Scientist: The target is a bacterial aminoacrylate peracid reductase: MKHQTILPDGWPMPKGYSNGILAAKGRTLFLAGQVGWTPEEKFASDKLVPQFEQALKNIKSIVEKAGGSVTDICKMTCFCKDRNQYLESRKELGTIWKQIMGNHYPCMSMIFVVDLLDHPALIEIEAMAVIPD

The starting design is an 81-residue minibinder: GSNYSPFYFYDEDSEEIFEEVKDLDKEEAVEVLLEKVKKRGINPSAYYDEEEDSVFAAYLDEDDNRYFYLYFFEGDELVLR

Structure prediction before any mutation:
Amino acid sequence: MKHQTILPDGWPMPKGYSNGILAAKGRTLFLAGQVGWTPEEKFASDKLVPQFEQALKNIKSIVEKAGGSVTDICKMTCFCKDRNQYLESRKELGTIWKQIMGNHYPCMSMIFVVDLLDHPALIEIEAMAVIPD
Amino acid sequence: GSNYSPFYFYDEDSEEIFEEVKDLDKEEAVEVLLEKVKKRGINPSAYYDEEEDSVFAAYLDEDDNRYFYLYFFEGDELVLR
């Protein structure tokens, strides 16, 4: 059985996220917040778009190591430092999303914060997945 | 309410669809887009977003892949961003 996107009758389809995902039976995987650093814990860039790309790659690596795929990610929470930089970058962020996540859009929150623990991080993404039996 | 996309991008046929709707007003564009997405998948949706001044249409395939088209007005003209 596959994960199922849930949208109440009469609600508009969200543009780039899901309002609900009813997970298939499986094992729950919790992912710690991922910043845009390499596996060696080094930031190759101080710019939002490259950091977002690396953070998503880190998430994908964790899910794949657990035996799942990006379509098993049911929820993401994104913490971002700069609202204007995010708004200016949405097209580039969308291109990166398509390359890594394809046409899968988990439940999502985008939250703007004063600071992130690991400088020079501009974005941190935590996630939950369910890997079906 | 606000229905902002955290991300947006162009699907491969977005330019083809844009050419079909670019000269339409918001109500006409929504109607044309809805008819197109109804033919392409399940849970078809199309609407005008007053806060972004945009028209949006979307559908799901049988694997829950999301496909959508998003076009913005600049004045009275739709543009491809």
């Amino acid at each position: 059985m596959k994960h199922q996107t849930i949208l109440p009758d009469g609600w508009p389809m969200p543009k780039g996220y899901s309002n609900g995902i009813l997970a298939a039976k499986g094992r729950t995987l919790f992912l710690a917040g991922q910043v845009g650093w390499t596996p060696e814990e080094k930031f190759a860039s101080d710019k939002l778009v490259p950091q977002f790309e690396q953070a998503l790659k880190n998430i994908k690596s964790i899910v794949e190591k657990a035996g799942g795929s990006v379509t098993d990610i049911c929820k993401m929470t994104c913490f971002c430092k700069d609202r204007n930089q995010y708004l200016e970058s949405r097209k580039e962020l969308g291109t990166i999303w398509k390359q890594i996540m394809g046409n899968h859009y988990p439940c999502m929150s985008m939250i703007f914060v004063v600071d992130l623990l690991d400088h020079p991080a501009l974005i941190e993404i935590e996630a939950m997945a369910v890997i079906p039996d | 309410g606000s229905n902002y996309s955290p991300f947006y991008f162009y699907d491969e046929d977005s330019e083809e669809i844009f050419e079909e709707v670019k000269d339409l007003d918001k109500e006409e564009a929504v109607e044309v887009l809805l008819e197109k997405v109804k033919k392409r998948g399940i849970n078809p949706s199309a609407y005008y977003d007053e806060e972004e001044d945009s028209v949006f249409a979307a559908y799901l395939d049988e694997d829950d892949n999301r496909y959508f088209y998003l076009y913005f007005f600049e004045g009275d003209e739709l543009v491809l961003r």

Where do they meet?

Colleague: The binder's N-terminal loop lies against target helices around R90 and W97, while its strands cover target loops around M13, K15 and N103. Structures and outcomes alike come from computation, with nothing measured. Each mutant builds on the baseline, the best design so far. Mutated residues are the binder's, and the partners we name are the target's.

Scientist: In the baseline, N3 hydrogen-bonds to K15, F56 rests on M13, P14 and K15, and R66 bonds to P14, Y17, S18 and N103. Does N3->S/F56->V/R66->Q retain less predicted affinity?

Colleague: Yes, less, with no reliable pose. Valine may cover the target loop poorly, but the mutations can't be separated.

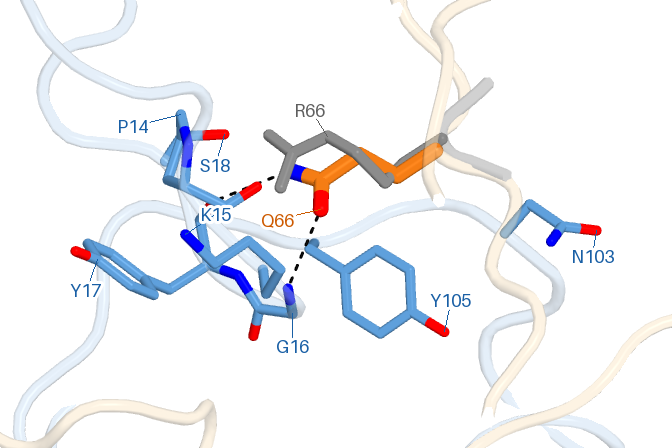
R66->Q near target Y17, S18 and N103, with old side chains gray, new ones orange and target residues blue. These views use one predicted model apiece and draw its polar contacts as dashes; the text goes by what most predictions agree on, which may be fewer bonds.

Scientist: S5 touches K15 and R90, and P6 touches G16 and Y86. Would S5->E/P6->N/F56->L make predicted binding worse or better?

Colleague: Worse, and the placement is uncertain. Polar replacements may suit this loop badly, though F56 also loses its ring.

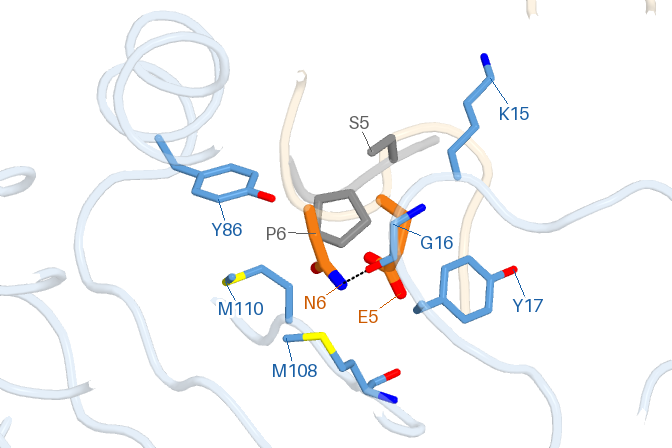
S5->E and P6->N near target K15, G16 and Y86.

Scientist: F7 nestles among F52, L93, W97 and M108, Y10 meets K91, and Y67 meets N103. True or false: F7->H/Y10->F/Y67->W boosts predicted affinity.

Colleague: False, it falls, and no clear pose emerges. Histidine may be too polar for that hydrophobic pocket.

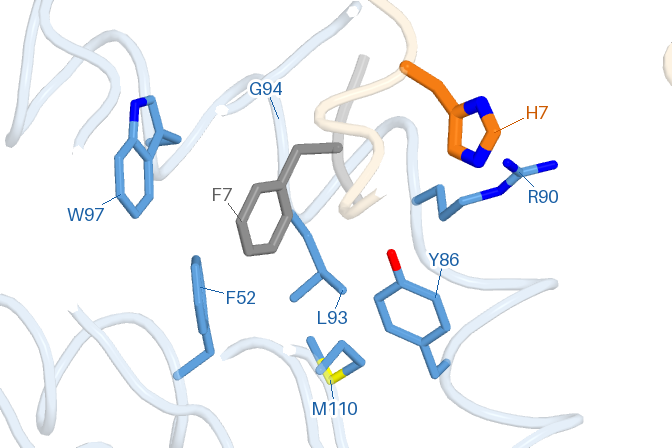
F7->H, overlaid on the baseline pose, near target F52, L93 and W97.

Scientist: At the same pocket and N103 contact, is predicted binding better with F7->Q/Y67->D?

Colleague: No, worse, without a dependable pose. Burying an amide among hydrophobic residues is probably costly.

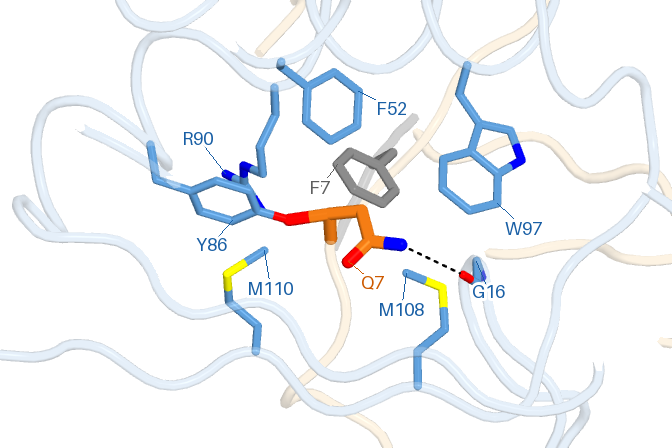
F7->Q near target F52, W97 and M108.

Scientist: N3 bonds to K15, D11 forms a salt bridge with K98, and N65 touches N103. Does N3->Y/D11->G/N65->T retain less predicted affinity?

Colleague: Yes, far less, and its position is unresolved. Glycine removes a charge and may loosen the loop.

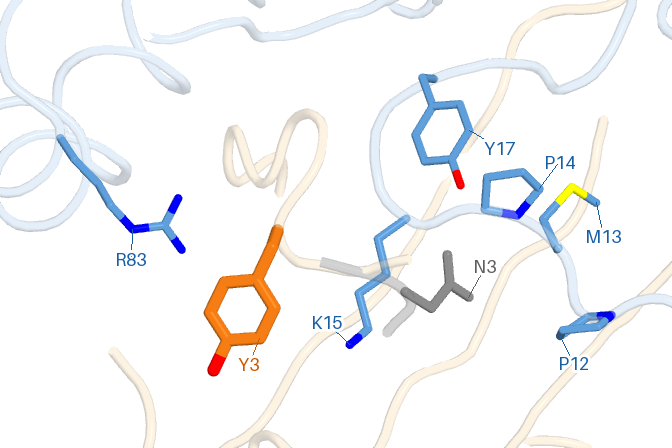
N3->Y, overlaid on the baseline pose, near target P14, K15 and Y17.

Scientist: Y8 lies on R90 and K91, Y10 on K91, and S45 bonds to M13's backbone. Would Y8->F/Y10->K/S45->R hurt or help the prediction?

Colleague: Hurt it greatly, leaving no trustworthy pose. Added positive charge may be unwelcome on this basic surface.

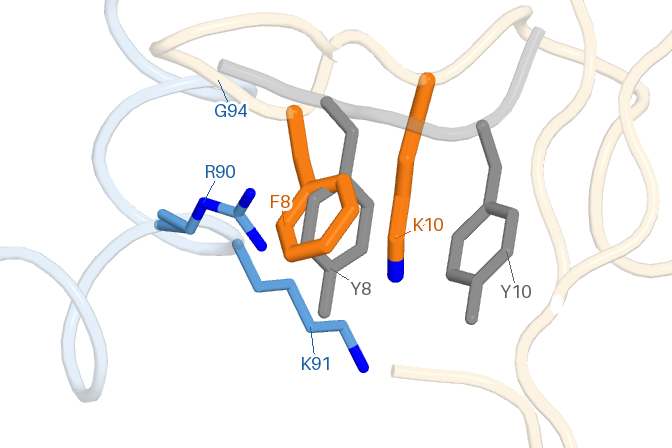
Y8->F and Y10->K near target R90 and K91.

Scientist: S45 and F56 both meet M13, and Y67 meets N103. True or false: S45->D/F56->L/Y67->I raises predicted affinity.

Colleague: False, it drops sharply, with no settled pose. Aspartate normally can't donate a hydrogen bond, which may matter beside M13's backbone.

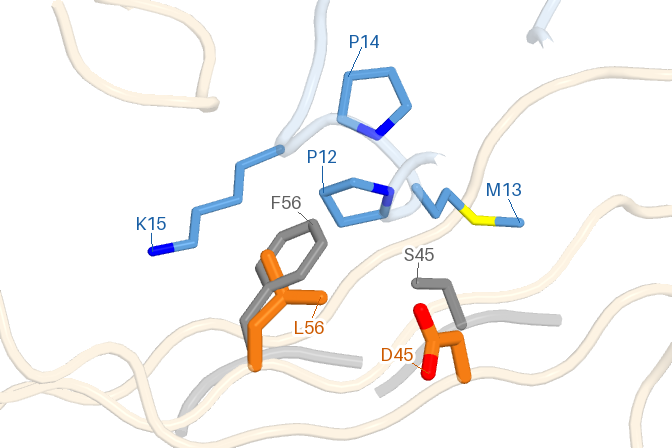
S45->D and F56->L near target M13, P14 and K15.

Scientist: P6 touches G16 and Y86, D64 bonds to T5, and R66 reaches P14, Y17, S18 and N103. Is predicted binding better with P6->L/D64->E/R66->Q?

Colleague: Yes, better, and this becomes the baseline. L6 packs against Y17 and M108 and bonds to K15's backbone, plausibly using the backbone NH that proline lacks. E64 keeps T5. Q66 gives up P14 and Y17 but bonds to Y105's backbone. The credit can't be divided, though R66->Q is evidently tolerable here.

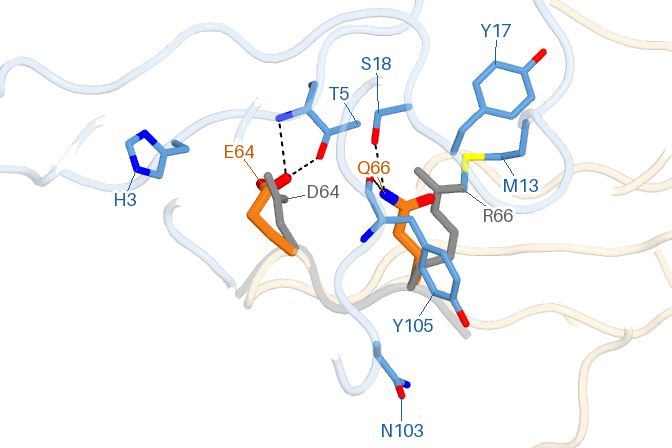
R66->Q and D64->E near target T5, S18 and Y105.

Scientist: Y4 now touches L87, N65 touches N103, and Q66 bonds to S18, N103 and Y105. Does Y4->W/N65->F/Q66->K retain less predicted affinity?

Colleague: Yes, far less, with no convincing pose. Lysine can't accept hydrogen bonds as glutamine does, and the larger rings may crowd the site.

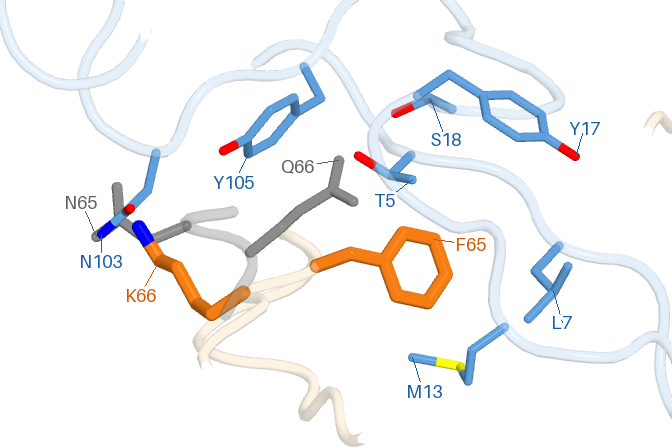
Q66->K and N65->F near target S18, N103 and Y105.

Scientist: G1 grazes Y17, and E52 forms a salt bridge with R90. Would G1->K/E52->K be modelled as worse or better?

Colleague: Far worse, with uncertain placement. The charge reversal probably turns attraction to R90 into repulsion.

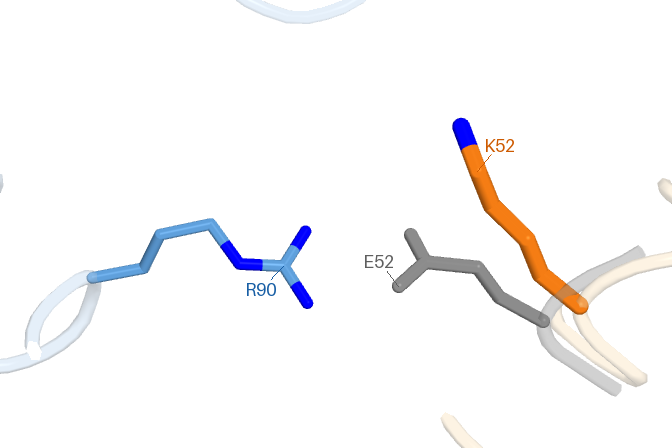
E52->K, overlaid on the baseline pose, near target R90.

Scientist: Y47 touches P12 and K15 and bonds to M13, F56 covers P14 and K15, and A58 touches M13. True or false: Y47->M/F56->Q/A58->V boosts predicted affinity.

Colleague: False, it plunges, and no firm pose remains. Losing both rings probably strips packing from that loop.

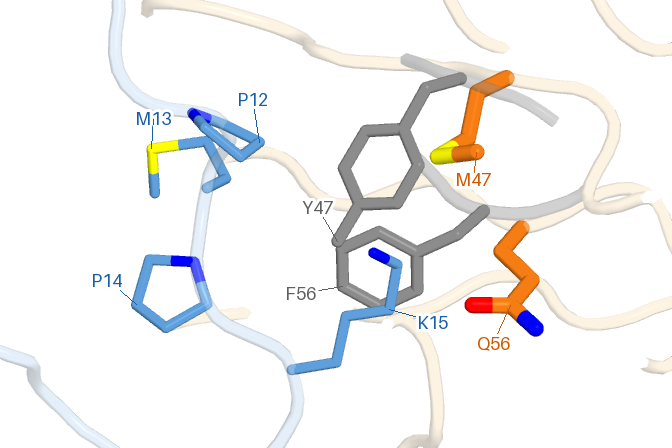
Y47->M and F56->Q near target P12, P14 and K15.

Scientist: N3 bonds to K15, Q66 to S18, N103 and Y105, and Y67 rests on N103. Is predicted binding better with N3->D/Q66->K/Y67->L?

Colleague: No, far worse. K66 trades its S18 and Y105 bonds for P14 and Y17, much as arginine had. D3 and L67 only brush their partners, and the binder's L6 loses its K15 bond. These losses may add up.

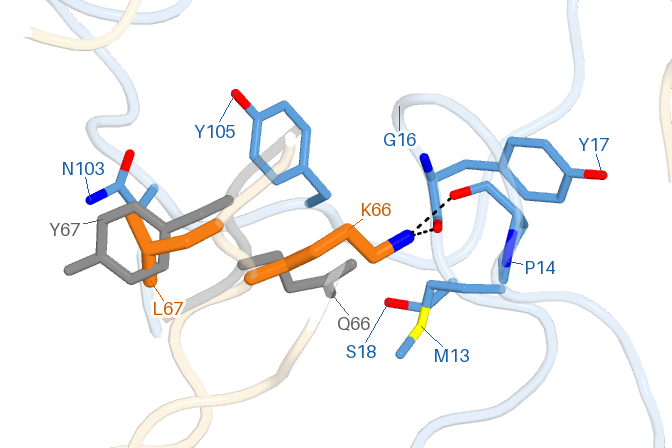
Q66->K and Y67->L near target Y17, S18 and N103.

Scientist: F7 fills the W97 pocket, F56 covers P14 and K15, and L60 touches T5. Does F7->M/F56->Y/L60->F retain less predicted affinity?

Colleague: Yes, far less, with no reliable pose. Hydrophobicity alone may not satisfy the pocket, though the bulkier mutations could also interfere.

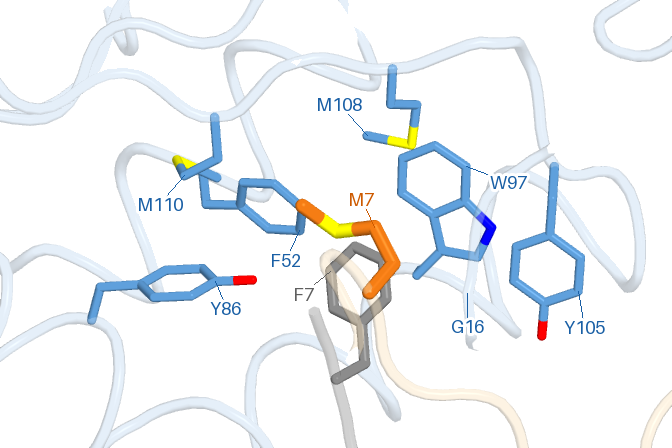
F7->M near target F52, W97 and M108.

Scientist: S5 touches K15 and bonds to R90, while Y71 has no consistent partner. Would S5->A/Y71->F worsen or improve predicted binding?

Colleague: Improve it, so both join the baseline. A5 keeps the K15 packing and the backbone bond to R90, losing the hydroxyl's bond. F71 stays off the target. The contacts don't explain the gain.

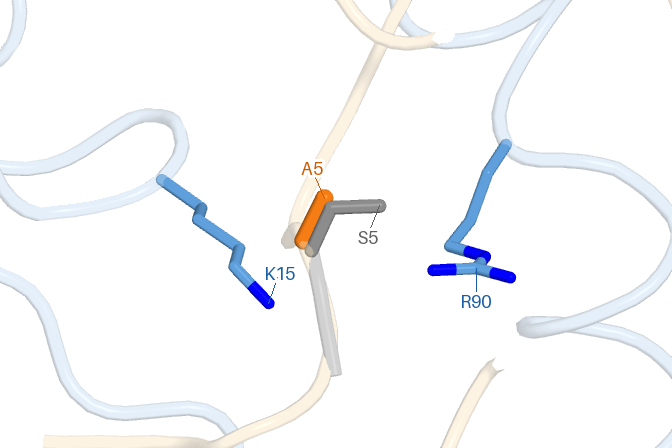
S5->A near target K15 and R90.

Scientist: Y4 touches L87, Y8 lies along R90 and K91, and R81's backbone bonds to K91. True or false: Y4->N/Y8->R/R81->F raises predicted affinity.

Colleague: False, it falls steeply. N4 leaves L87, F81 hardly reaches K91, and R8 keeps its contacts but puts positive charge beside R90, probably causing repulsion.

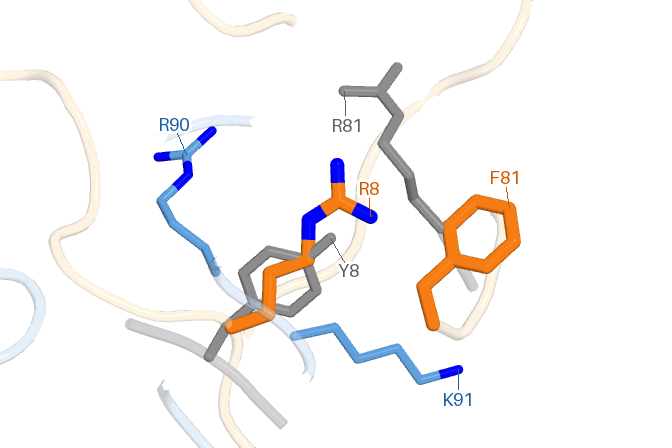
Y8->R and R81->F near target R90 and K91.

Scientist: F7 touches L93, G94, W97 and M108, with Y8 and R81 as before. Is predicted binding better with F7->L/Y8->L/R81->Y?

Colleague: No, far worse. Leucine at 7 misses M108, Y81 loses the K91 bond, and L8 keeps its partners. The leucines may fill their sites less well than rings.

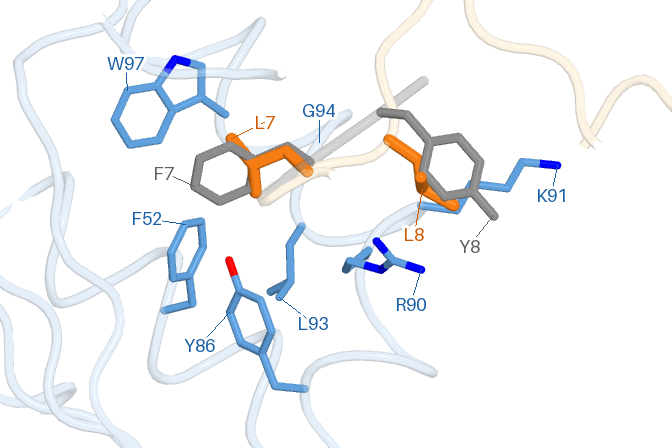
F7->L and Y8->L near target R90, L93 and W97.

Scientist: N43 touches the target's L7 and M13, D49 forms a salt bridge with K15, and A58 touches M13. Does N43->L/D49->T/A58->V retain less predicted affinity?

Colleague: No, it holds more and becomes the baseline. L43 also reaches T5, V58 stays on M13, and T49 hydrogen-bonds to K15. Fuller hydrophobic packing around M13 may outweigh the lost salt bridge.

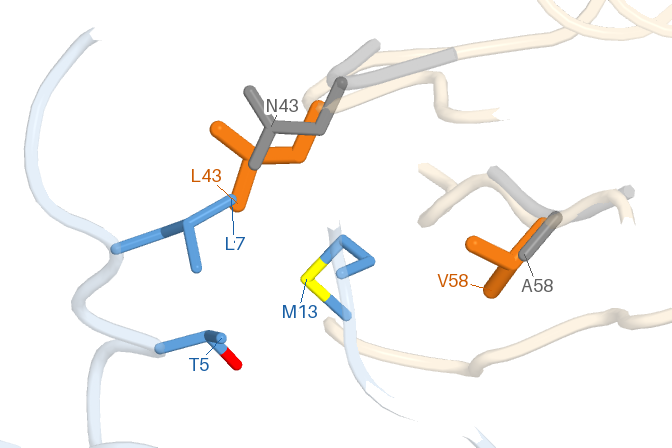
N43->L and A58->V near target T5, L7 and M13.

Scientist: A5 touches K15 and R90, L6 packs against Y17 and M108, and T49 bonds to K15. Would A5->Q/L6->W/T49->Y be modelled as worse or better?

Colleague: Worse. Q5 and W6 only skim the target, and Y49 touches K15 without the bond. The larger side chains probably unseat the binder's loop.

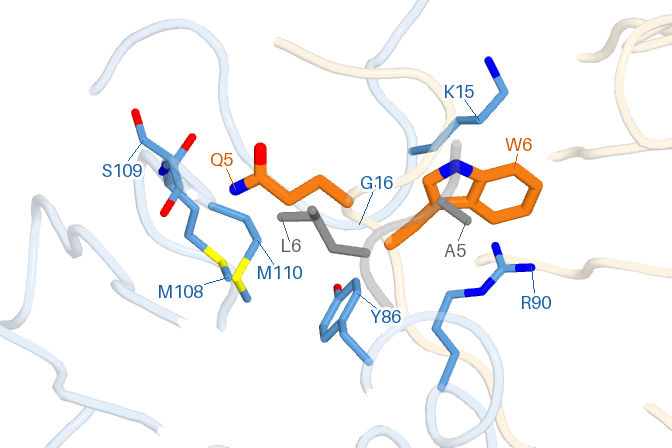
A5->Q and L6->W near target K15, Y86 and R90.

Scientist: F9 rests on K98, D63 forms a salt bridge with K2, and F68 touches G16 and Y105. True or false: F9->M/D63->E/F68->W boosts predicted affinity.

Colleague: False, it declines. M9 adds G94 and W68 keeps its partners, but E63 loses the salt bridge, a possible cause.

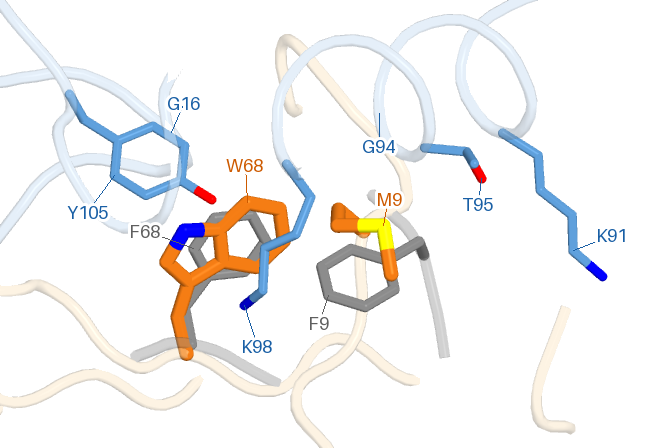
F9->M and F68->W near target G16, K98 and Y105.

Scientist: Which design is best overall?

Colleague: The one carrying S5->A/P6->L/N43->L/D49->T/A58->V/D64->E/R66->Q/Y71->F, predicted to bind far better than the start, with a confidently modelled interface: GSNYALFYFYDEDSEEIFEEVKDLDKEEAVEVLLEKVKKRGILPSAYYTEEEDSVFAVYLDEDENQYFYLFFFEGDELVLR

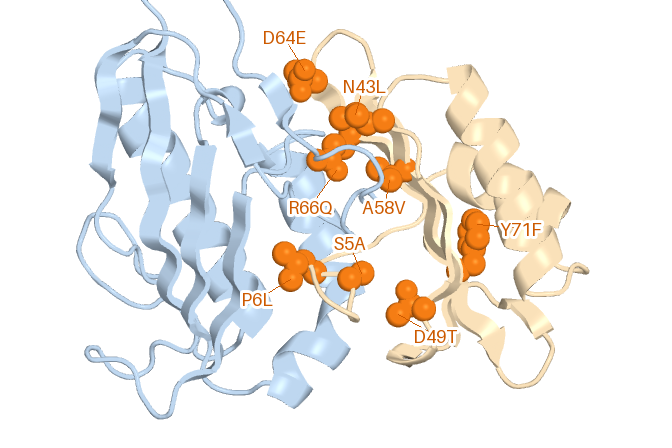
The final complex, with the target pale blue, the binder pale orange and mutated side chains as orange spheres.

Scientist: What does this target want from a binder?

Colleague: Mutations came in groups, so each preference is an inference. The predictions favor a compact A5, an aliphatic L6 and phenylalanine at 7 in the target's F52, L93, W97 and M108 pocket. Around the target's P12 to K15, they favor hydrophobic L43 and V58, aromatic Y47 and F56, and hydroxyls at 45 and 49. They also favor aromatic Y8 along the target's R90 and K91, acidic E52 and D63 facing its R90 and K2, E64 bonding to its T5, and a neutral Q66 bonding to its S18. They disfavor replacing F7 or F56, added bulk at 5 and 6, lysine at 66, and positive charge near the target's R90 and K91.